# Mutational analysis of a nanobody against an IPExxxVDY family protein

The target is an IPExxxVDY family protein from a Flavobacteriales bacterium.

Target sequence: MAKKKILTLDTGFDFILIGISSPLKDYRLCWAINKQCDLKLEREDDLEIWPSGQVASISFSFYTFEDLEDHATFHVIANKSREGWLVAEAREADYFLMIKGHMPRKSLTALISNLKAIPNVLTAYEIDPNKLKSAHNLLI

Starting nanobody, numbered sequentially along its chain: QVQLQESGGGLVQPGGSLRLSCAASGTIFPLSAMGWYRQAPGKERELVASIRGPGITMYAESVEGRFTISRDNVKNTLYLQMNSLKPEDTAMYYCRDRRTNSWGQGTQVTVSS

Modelled complex:
Amino acid sequence: MAKKKILTLDTGFDFILIGISSPLKDYRLCWAINKQCDLKLEREDDLEIWPSGQVASISFSFYTFEDLEDHATFHVIANKSREGWLVAEAREADYFLMIKGHMPRKSLTALISNLKAIPNVLTAYEIDPNKLKSAHNLLI
Amino acid sequence: QVQLQESGGGLVQPGGSLRLSCAASGTIFPLSAMGWYRQAPGKERELVASIRGPGITMYAESVEGRFTISRDNVKNTLYLQMNSLKPEDTAMYYCRDRRTNSWGQGTQVTVSS
């Protein structure tokens, strides 16, 4: 009998998704997360999507920290752009924090509390990606 | 410079428990990423558990549910509570401050019937 060690989503997605509501610019939010949570998020090339029937892509700010020792990857991804939304059904989130890897429930609760403690982070909350019609935009 | 000293290892029967301590001295970040690692004879050193920030922890699959990492920032001490020990947990256990890449000398844990 195998034990499941996936933290929150036993539904086919192998990542944890946290919505963050904050007026902070992406670089300030990521700097604050790095300080508060001891991460090393760094800016990468933007995440791009191509809406149906459009030639031009829509770009979203994209940050990554890969912790090879913990076998975990953290991404901060902007949900809003001048040209549209990455995940329109999750409009309350200005950003997502995505975590690939194993994280105990207690540790996830602590992470969310740390995010809420950042000045100018209005709230943070776990999102079930299976309830998002646009979740395919997060398959990275 | 951070100096780390482990204690609490020993010989224990299968199913037993041990608590490892790692006393840290010198200048350290209170929220630095720290971890416990182990190395069995003939094997590579592997991460057992890590802690960062005020309580974000991660565990190797092989120890999940049996081991608990914790930290007392007042005493500058990192702990590893090891329950339901198995012979395959036999190894030298090391404490590490990941920010400074500082290692302790290690403490031997032997689980034998």

All complexes are modeled, and every binding outcome is a prediction drawn from them rather than a measurement.

## 1. Mutant R52W

In the binder's CDR2, Arg52 forms salt bridges with target Asp67 and Asp70, hydrogen-bonds to the Asp38 backbone and rests against Leu39. With R52W, the binder is expected to bind less tightly than the starting design, which remains the current lead. No reliable binding geometry emerges, probably because tryptophan cannot supply the positive charge these aspartates favor.

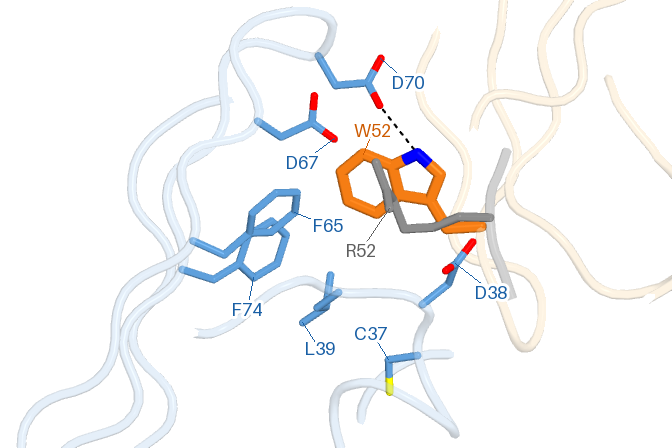
R52W near target Asp38, Asp67 and Asp70, with the old side chain gray, the new one orange and target residues blue. Each close-up shows one of several predicted models, with close polar atoms joined by dashes; the description keeps to bonds found in a majority of the models.

## 2. Mutant P54F

Binder Pro54, also in CDR2, lies against Asn114 on a target helix. After P54F, the binder is predicted to bind more loosely, and the mutation is dropped. The complex cannot be modeled with confidence; a bulky aromatic ring may be a poor neighbor for the polar asparagine.

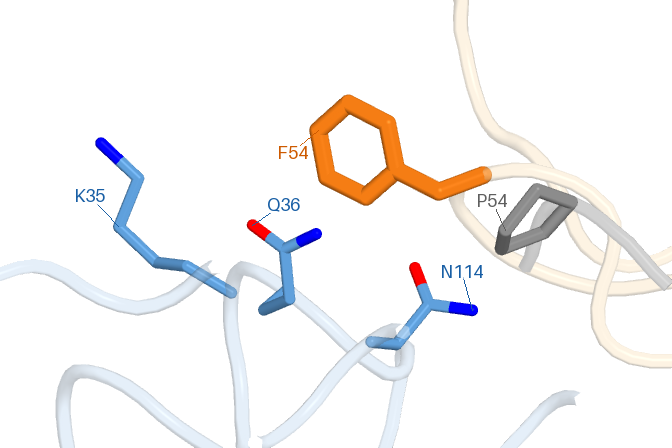
P54F with target Lys35, Gln36 and Asn114.

## 3. Mutant R52N

R52N puts a short, neutral amide in place of the binder arginine that pairs with target Asp67 and Asp70. The change is predicted to impair binding and is not kept. The binder's placement is again uncertain. Together with the tryptophan result, this suggests that hydrogen-bonding capacity cannot replace arginine's charge and reach.

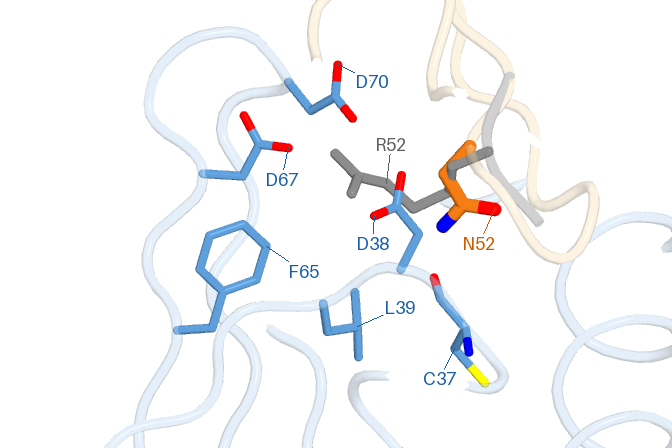
R52N, overlaid on the earlier pose, with target Asp38, Asp67 and Asp70.

## 4. Mutant G55Q

Gly55 in the binder's CDR2 only grazes target Ser107 and Ala110. Introducing G55Q leaves the predicted affinity about the same, so the current lead stands. Glutamine brushes the same residues just as lightly, implying room for a side chain but little for it to grip.

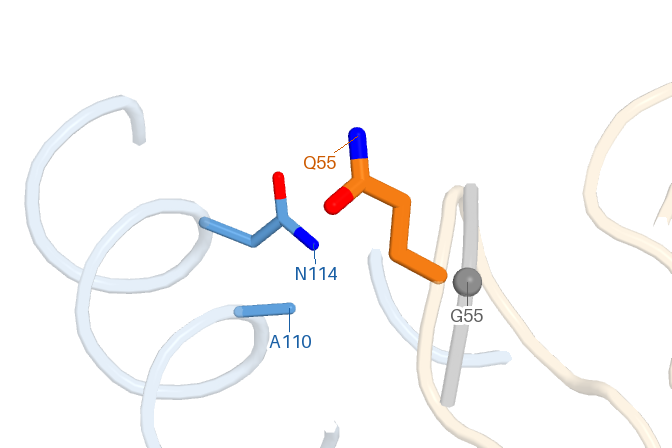
G55Q with target Ala110 and Asn114.

## 5. Mutant P54K

P54K replaces the binder proline beside target Asn114 with lysine. With this mutation, the binder is expected to bind far more tightly, and the mutant becomes the current lead.

Lys54 makes a backbone hydrogen bond to Asn114, and nearby binder Ile56 gains contact with target Ala110 and Asn114. Binder Leu47 shifts from target Asp70 to Glu69, while binder Met58 and Tyr59 lose their packing against target Ala72 and Pro104, respectively. Removing proline may let the loop settle against the helix. Phenylalanine also frees the backbone, however, so lysine's flexibility or positive charge probably matters too.

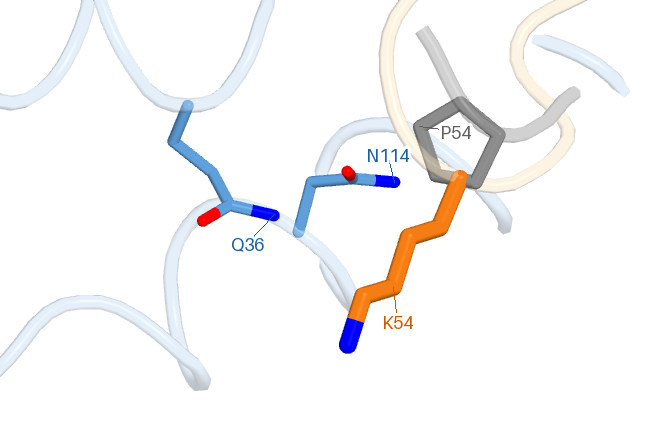
P54K with target Gln36 and Asn114.

## 6. Mutant R96A

Arg96 in the binder's CDR3 forms a salt bridge with Glu69 in a target loop. After R96A, the binder is predicted to bind more tightly, and this mutant takes over as the current lead. Alanine has no stable contact with the target, so the contacts do not explain the gain. The bridge may be dispensable because binder Tyr37 and Arg98 also engage Glu69.

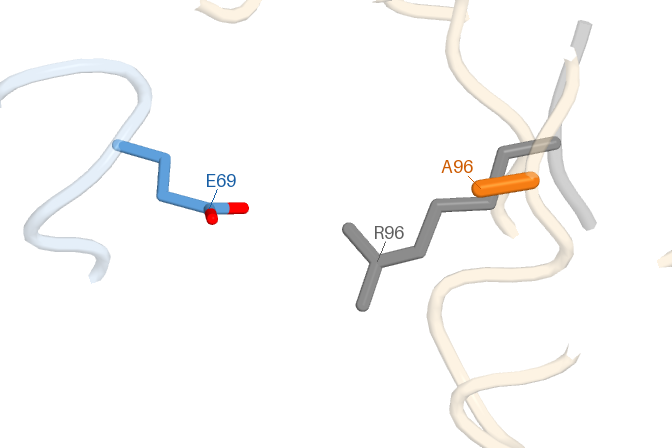
R96A with target Glu69.

## 7. Mutant S32N

Ser32 in the binder's CDR1 makes only glancing contact with target Asp38. Swapped into the current lead, S32N is predicted to impair binding and is set aside. Asparagine's contact is equally faint, leaving the loss unexplained at the interface.

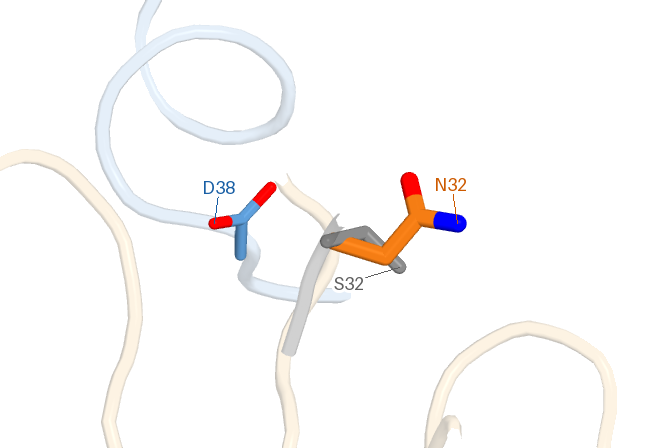
S32N with target Asp38.

## 8. Mutant S50F

Ser50 in the binder's CDR2 hydrogen-bonds to target Asp70. Introducing S50F sharply lowers the predicted affinity, and serine is retained. The model finds no dependable arrangement of the partners. Phenylalanine cannot make the hydrogen bond, and its ring probably crowds the carboxylate.

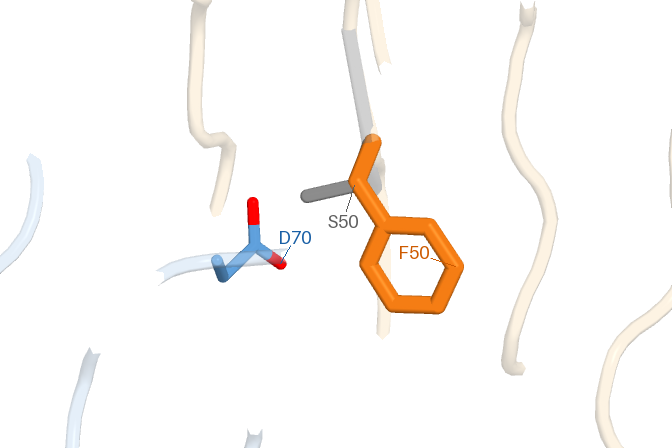
S50F, overlaid on the earlier pose, with target Asp70.

## 9. Mutant A33Y/M58Y

In the current lead, Ala33 of CDR1 lightly touches target Asp38, while Met58 of CDR2 lies against target Asp70 and His102. With A33Y and M58Y together, the binder is expected to bind much less tightly, and neither is adopted.

Tyr33 presses against Asp38, Tyr58 keeps methionine's partners, and binder Ser32 gains a hydrogen bond to Asp38. These contacts do not account for the decline. The added bulk may cause strain, but neither tyrosine can be blamed individually.

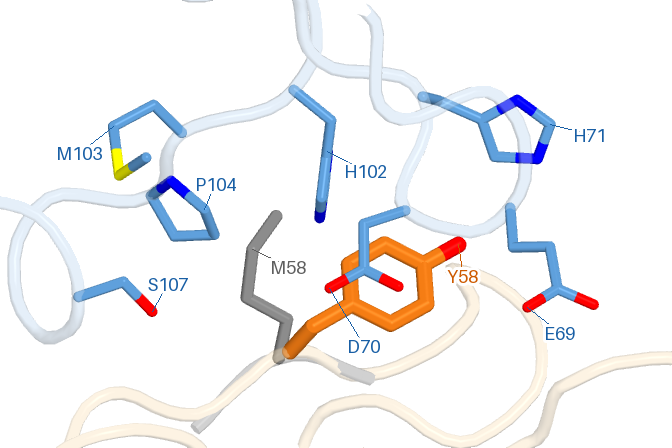
M58Y with target Asp70, His102 and neighboring residues.

## 10. Mutant S50R

S50R exchanges the binder serine that hydrogen-bonds to target Asp70 for arginine. After this mutation, the modeled binding is far looser, and the current lead is unchanged. No convincing complex results, despite the complementary charge. Since phenylalanine fares similarly, the position probably has room only for a small side chain.

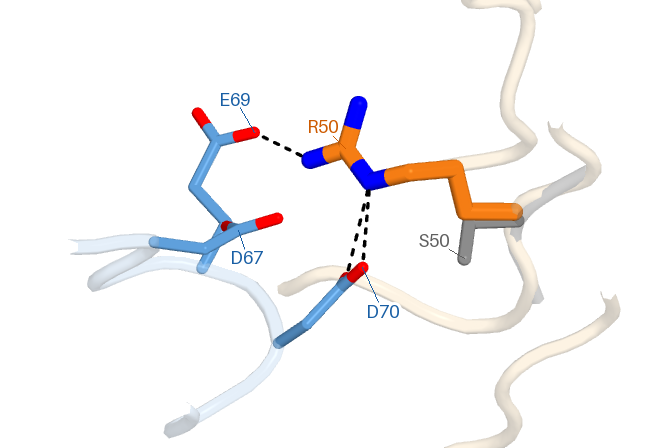
S50R with target Asp67, Glu69 and Asp70.

## 11. Mutant G53S/R98N

Binder Gly53 in CDR2 makes a backbone hydrogen bond to target Asp38, and binder Arg98 in CDR3 forms salt bridges with target Asp67, Glu69 and Asp70. Swapped in together, G53S and R98N are predicted to impair binding severely, and both are discarded. The binding mode is unresolved. Losing a positive charge at this acidic cluster is a plausible cause, although serine could also distort CDR2, and the effects cannot be separated.

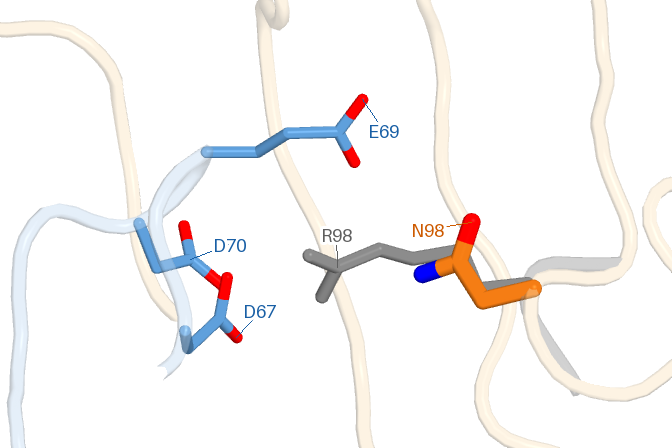
R98N, overlaid on the earlier pose, with target Asp67, Glu69 and Asp70.

## 12. Mutant G55D/N101D

Binder Gly55 now skims only target Ala110, and binder Asn101 in CDR3 has no persistent target contact. Introducing G55D and N101D raises the predicted affinity, making this mutant the current lead.

Neither aspartate adds a contact of its own. Instead, binder Leu31 meets target Gln36, and binder Ala33 gains packing and a backbone hydrogen bond with target Asp38. Binder Arg52 loses its packing against Asp38, and Gly53 its hydrogen bond. The benefit may be indirect, through loop positioning or overall charge, and cannot be assigned to either mutation alone.

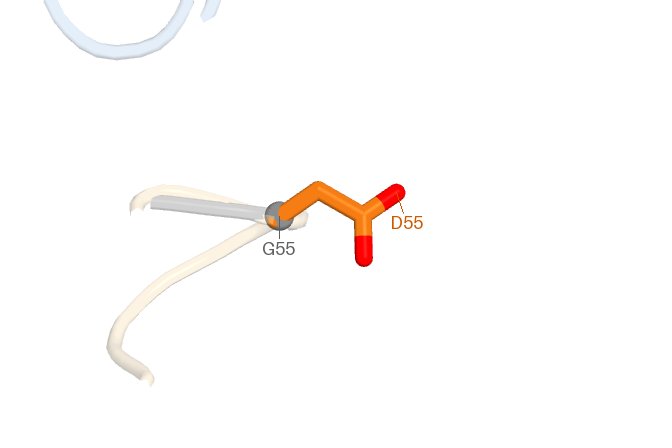
G55D, with no target residue close enough to be drawn.

## 13. Mutant I56P

Ile56 in the binder's CDR2 nestles against target Cys37, Ala110, Leu111 and Asn114. With I56P, the binder is expected to bind much less tightly, so isoleucine stays. The modeled placement is unreliable. Proline probably fills this largely hydrophobic patch poorly while also constraining the loop's backbone.

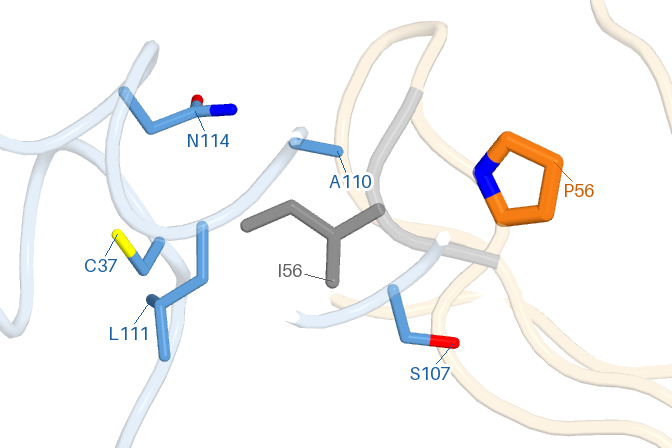
I56P, overlaid on the earlier pose, with target Cys37, Ala110, Leu111 and Asn114.

## 14. Mutant F29L

Phe29 in the binder's CDR1 leans on target Lys35. After F29L, the binder is predicted to bind about as before, and the mutation is not carried forward.

Leucine makes no lasting target contact. Binder Leu31 loses target Gln36, and binder Arg99 loses target Asp38, where binder Arg52 and Gly53 regain their earlier contacts. The ring's contribution appears to be minor or readily offset.

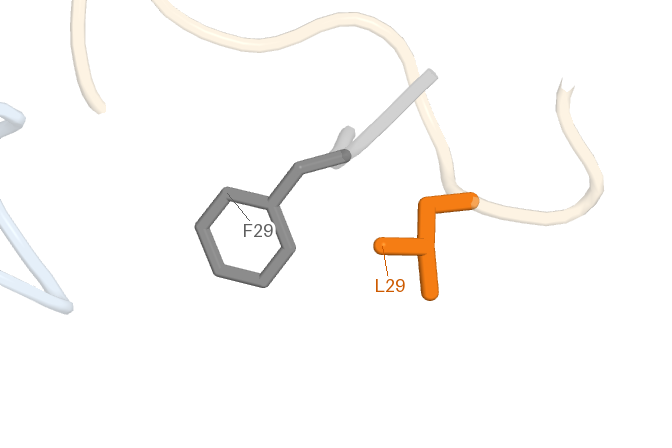
F29L, with the earlier binder overlaid on the new pose and no target residue within drawing range.

## 15. Mutant F29W/A33Y

In CDR1, binder Phe29 contacts target Lys35, while binder Ala33 sits against target Asp38 and makes a backbone hydrogen bond to it. Swapped into the current lead, F29W and A33Y are predicted to impair binding greatly, and neither is kept.

Trp29 finds no consistent partner, and Tyr33 touches Asp38 without the hydrogen bond. The surrounding contacts shift as they do with F29L, so those shifts alone are unlikely to explain the loss. A33Y is suspect because both mutants containing it fare badly, but it is never tested alone.

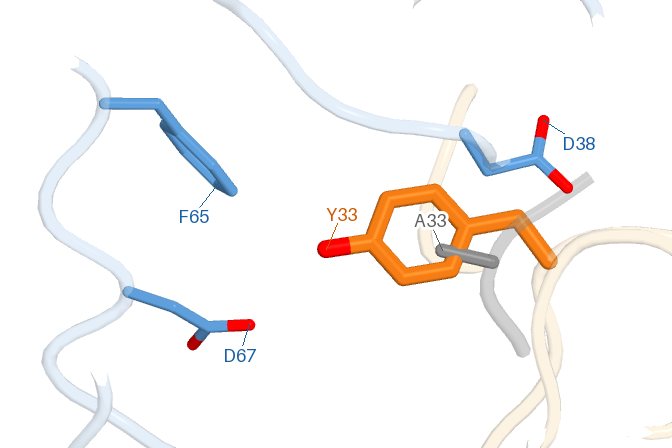
A33Y with target Asp38, Phe65 and Asp67.

## 16. Mutant K54R

Binder Lys54 hydrogen-bonds through the backbone to target Asn114. Introducing K54R keeps the predicted affinity roughly level, and the current lead retains lysine. Arginine preserves the bond, suggesting that either long, flexible, basic side chain suits this position.

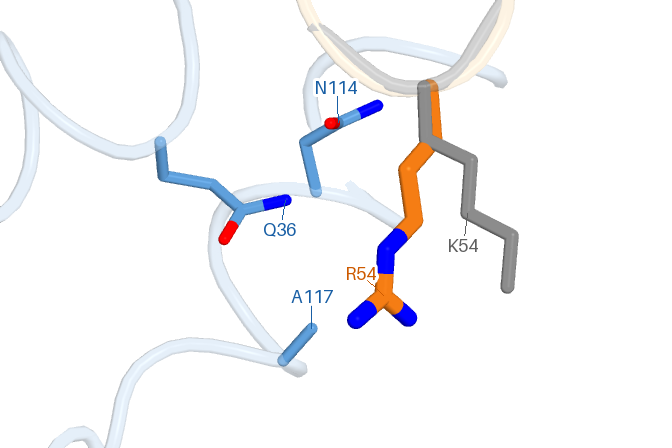
K54R with target Gln36, Asn114 and Ala117.

## The resulting design and the target's preferences

The best design is mutant 12, which carries P54K, G55D, R96A and N101D. Its interface is modeled with confidence, and it is predicted to bind far more tightly than the starting nanobody.

Final sequence: QVQLQESGGGLVQPGGSLRLSCAASGTIFPLSAMGWYRQAPGKERELVASIRGKDITMYAESVEGRFTISRDNVKNTLYLQMNSLKPEDTAMYYCADRRTDSWGQGTQVTVSS

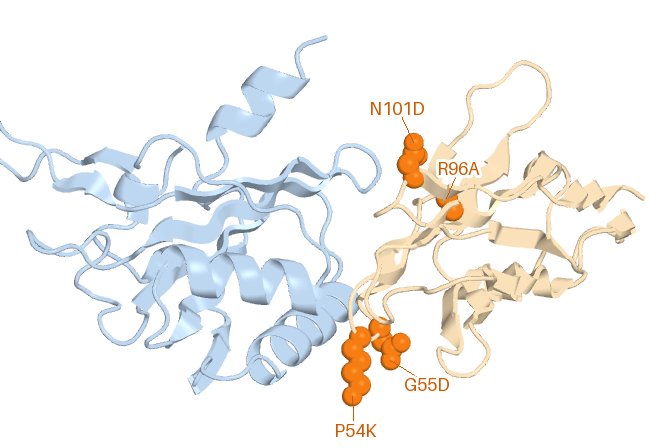
The final complex, with the target pale blue, the binder pale orange and side chains that differ from the start as orange spheres.

The predictions favor well-placed positive charge against the target's acidic cluster of Asp67, Glu69 and Asp70. That means arginine at binder position 52 and probably at 98, supported by hydrogen bonds from a small Ser50 and from framework Tyr37. More charge is not automatically better: the models prefer serine to arginine at 50, and alanine to arginine at 96.

Along the target helix bearing Ala110, Leu111 and Asn114, the predictions favor hydrophobic Ile56 and lysine or arginine at binder position 54. Near target Asp38, they support keeping binder Ser32 and, less certainly, Ala33 and Gly53. Binder positions 29 and 55 tolerate some variation, and aspartates at 55 and 101 are favored as a pair.

The models argue against bulk at binder position 50, neutral replacements for Arg52, phenylalanine at 54, proline at 54 or 56, and paired aromatic substitutions that include Tyr33.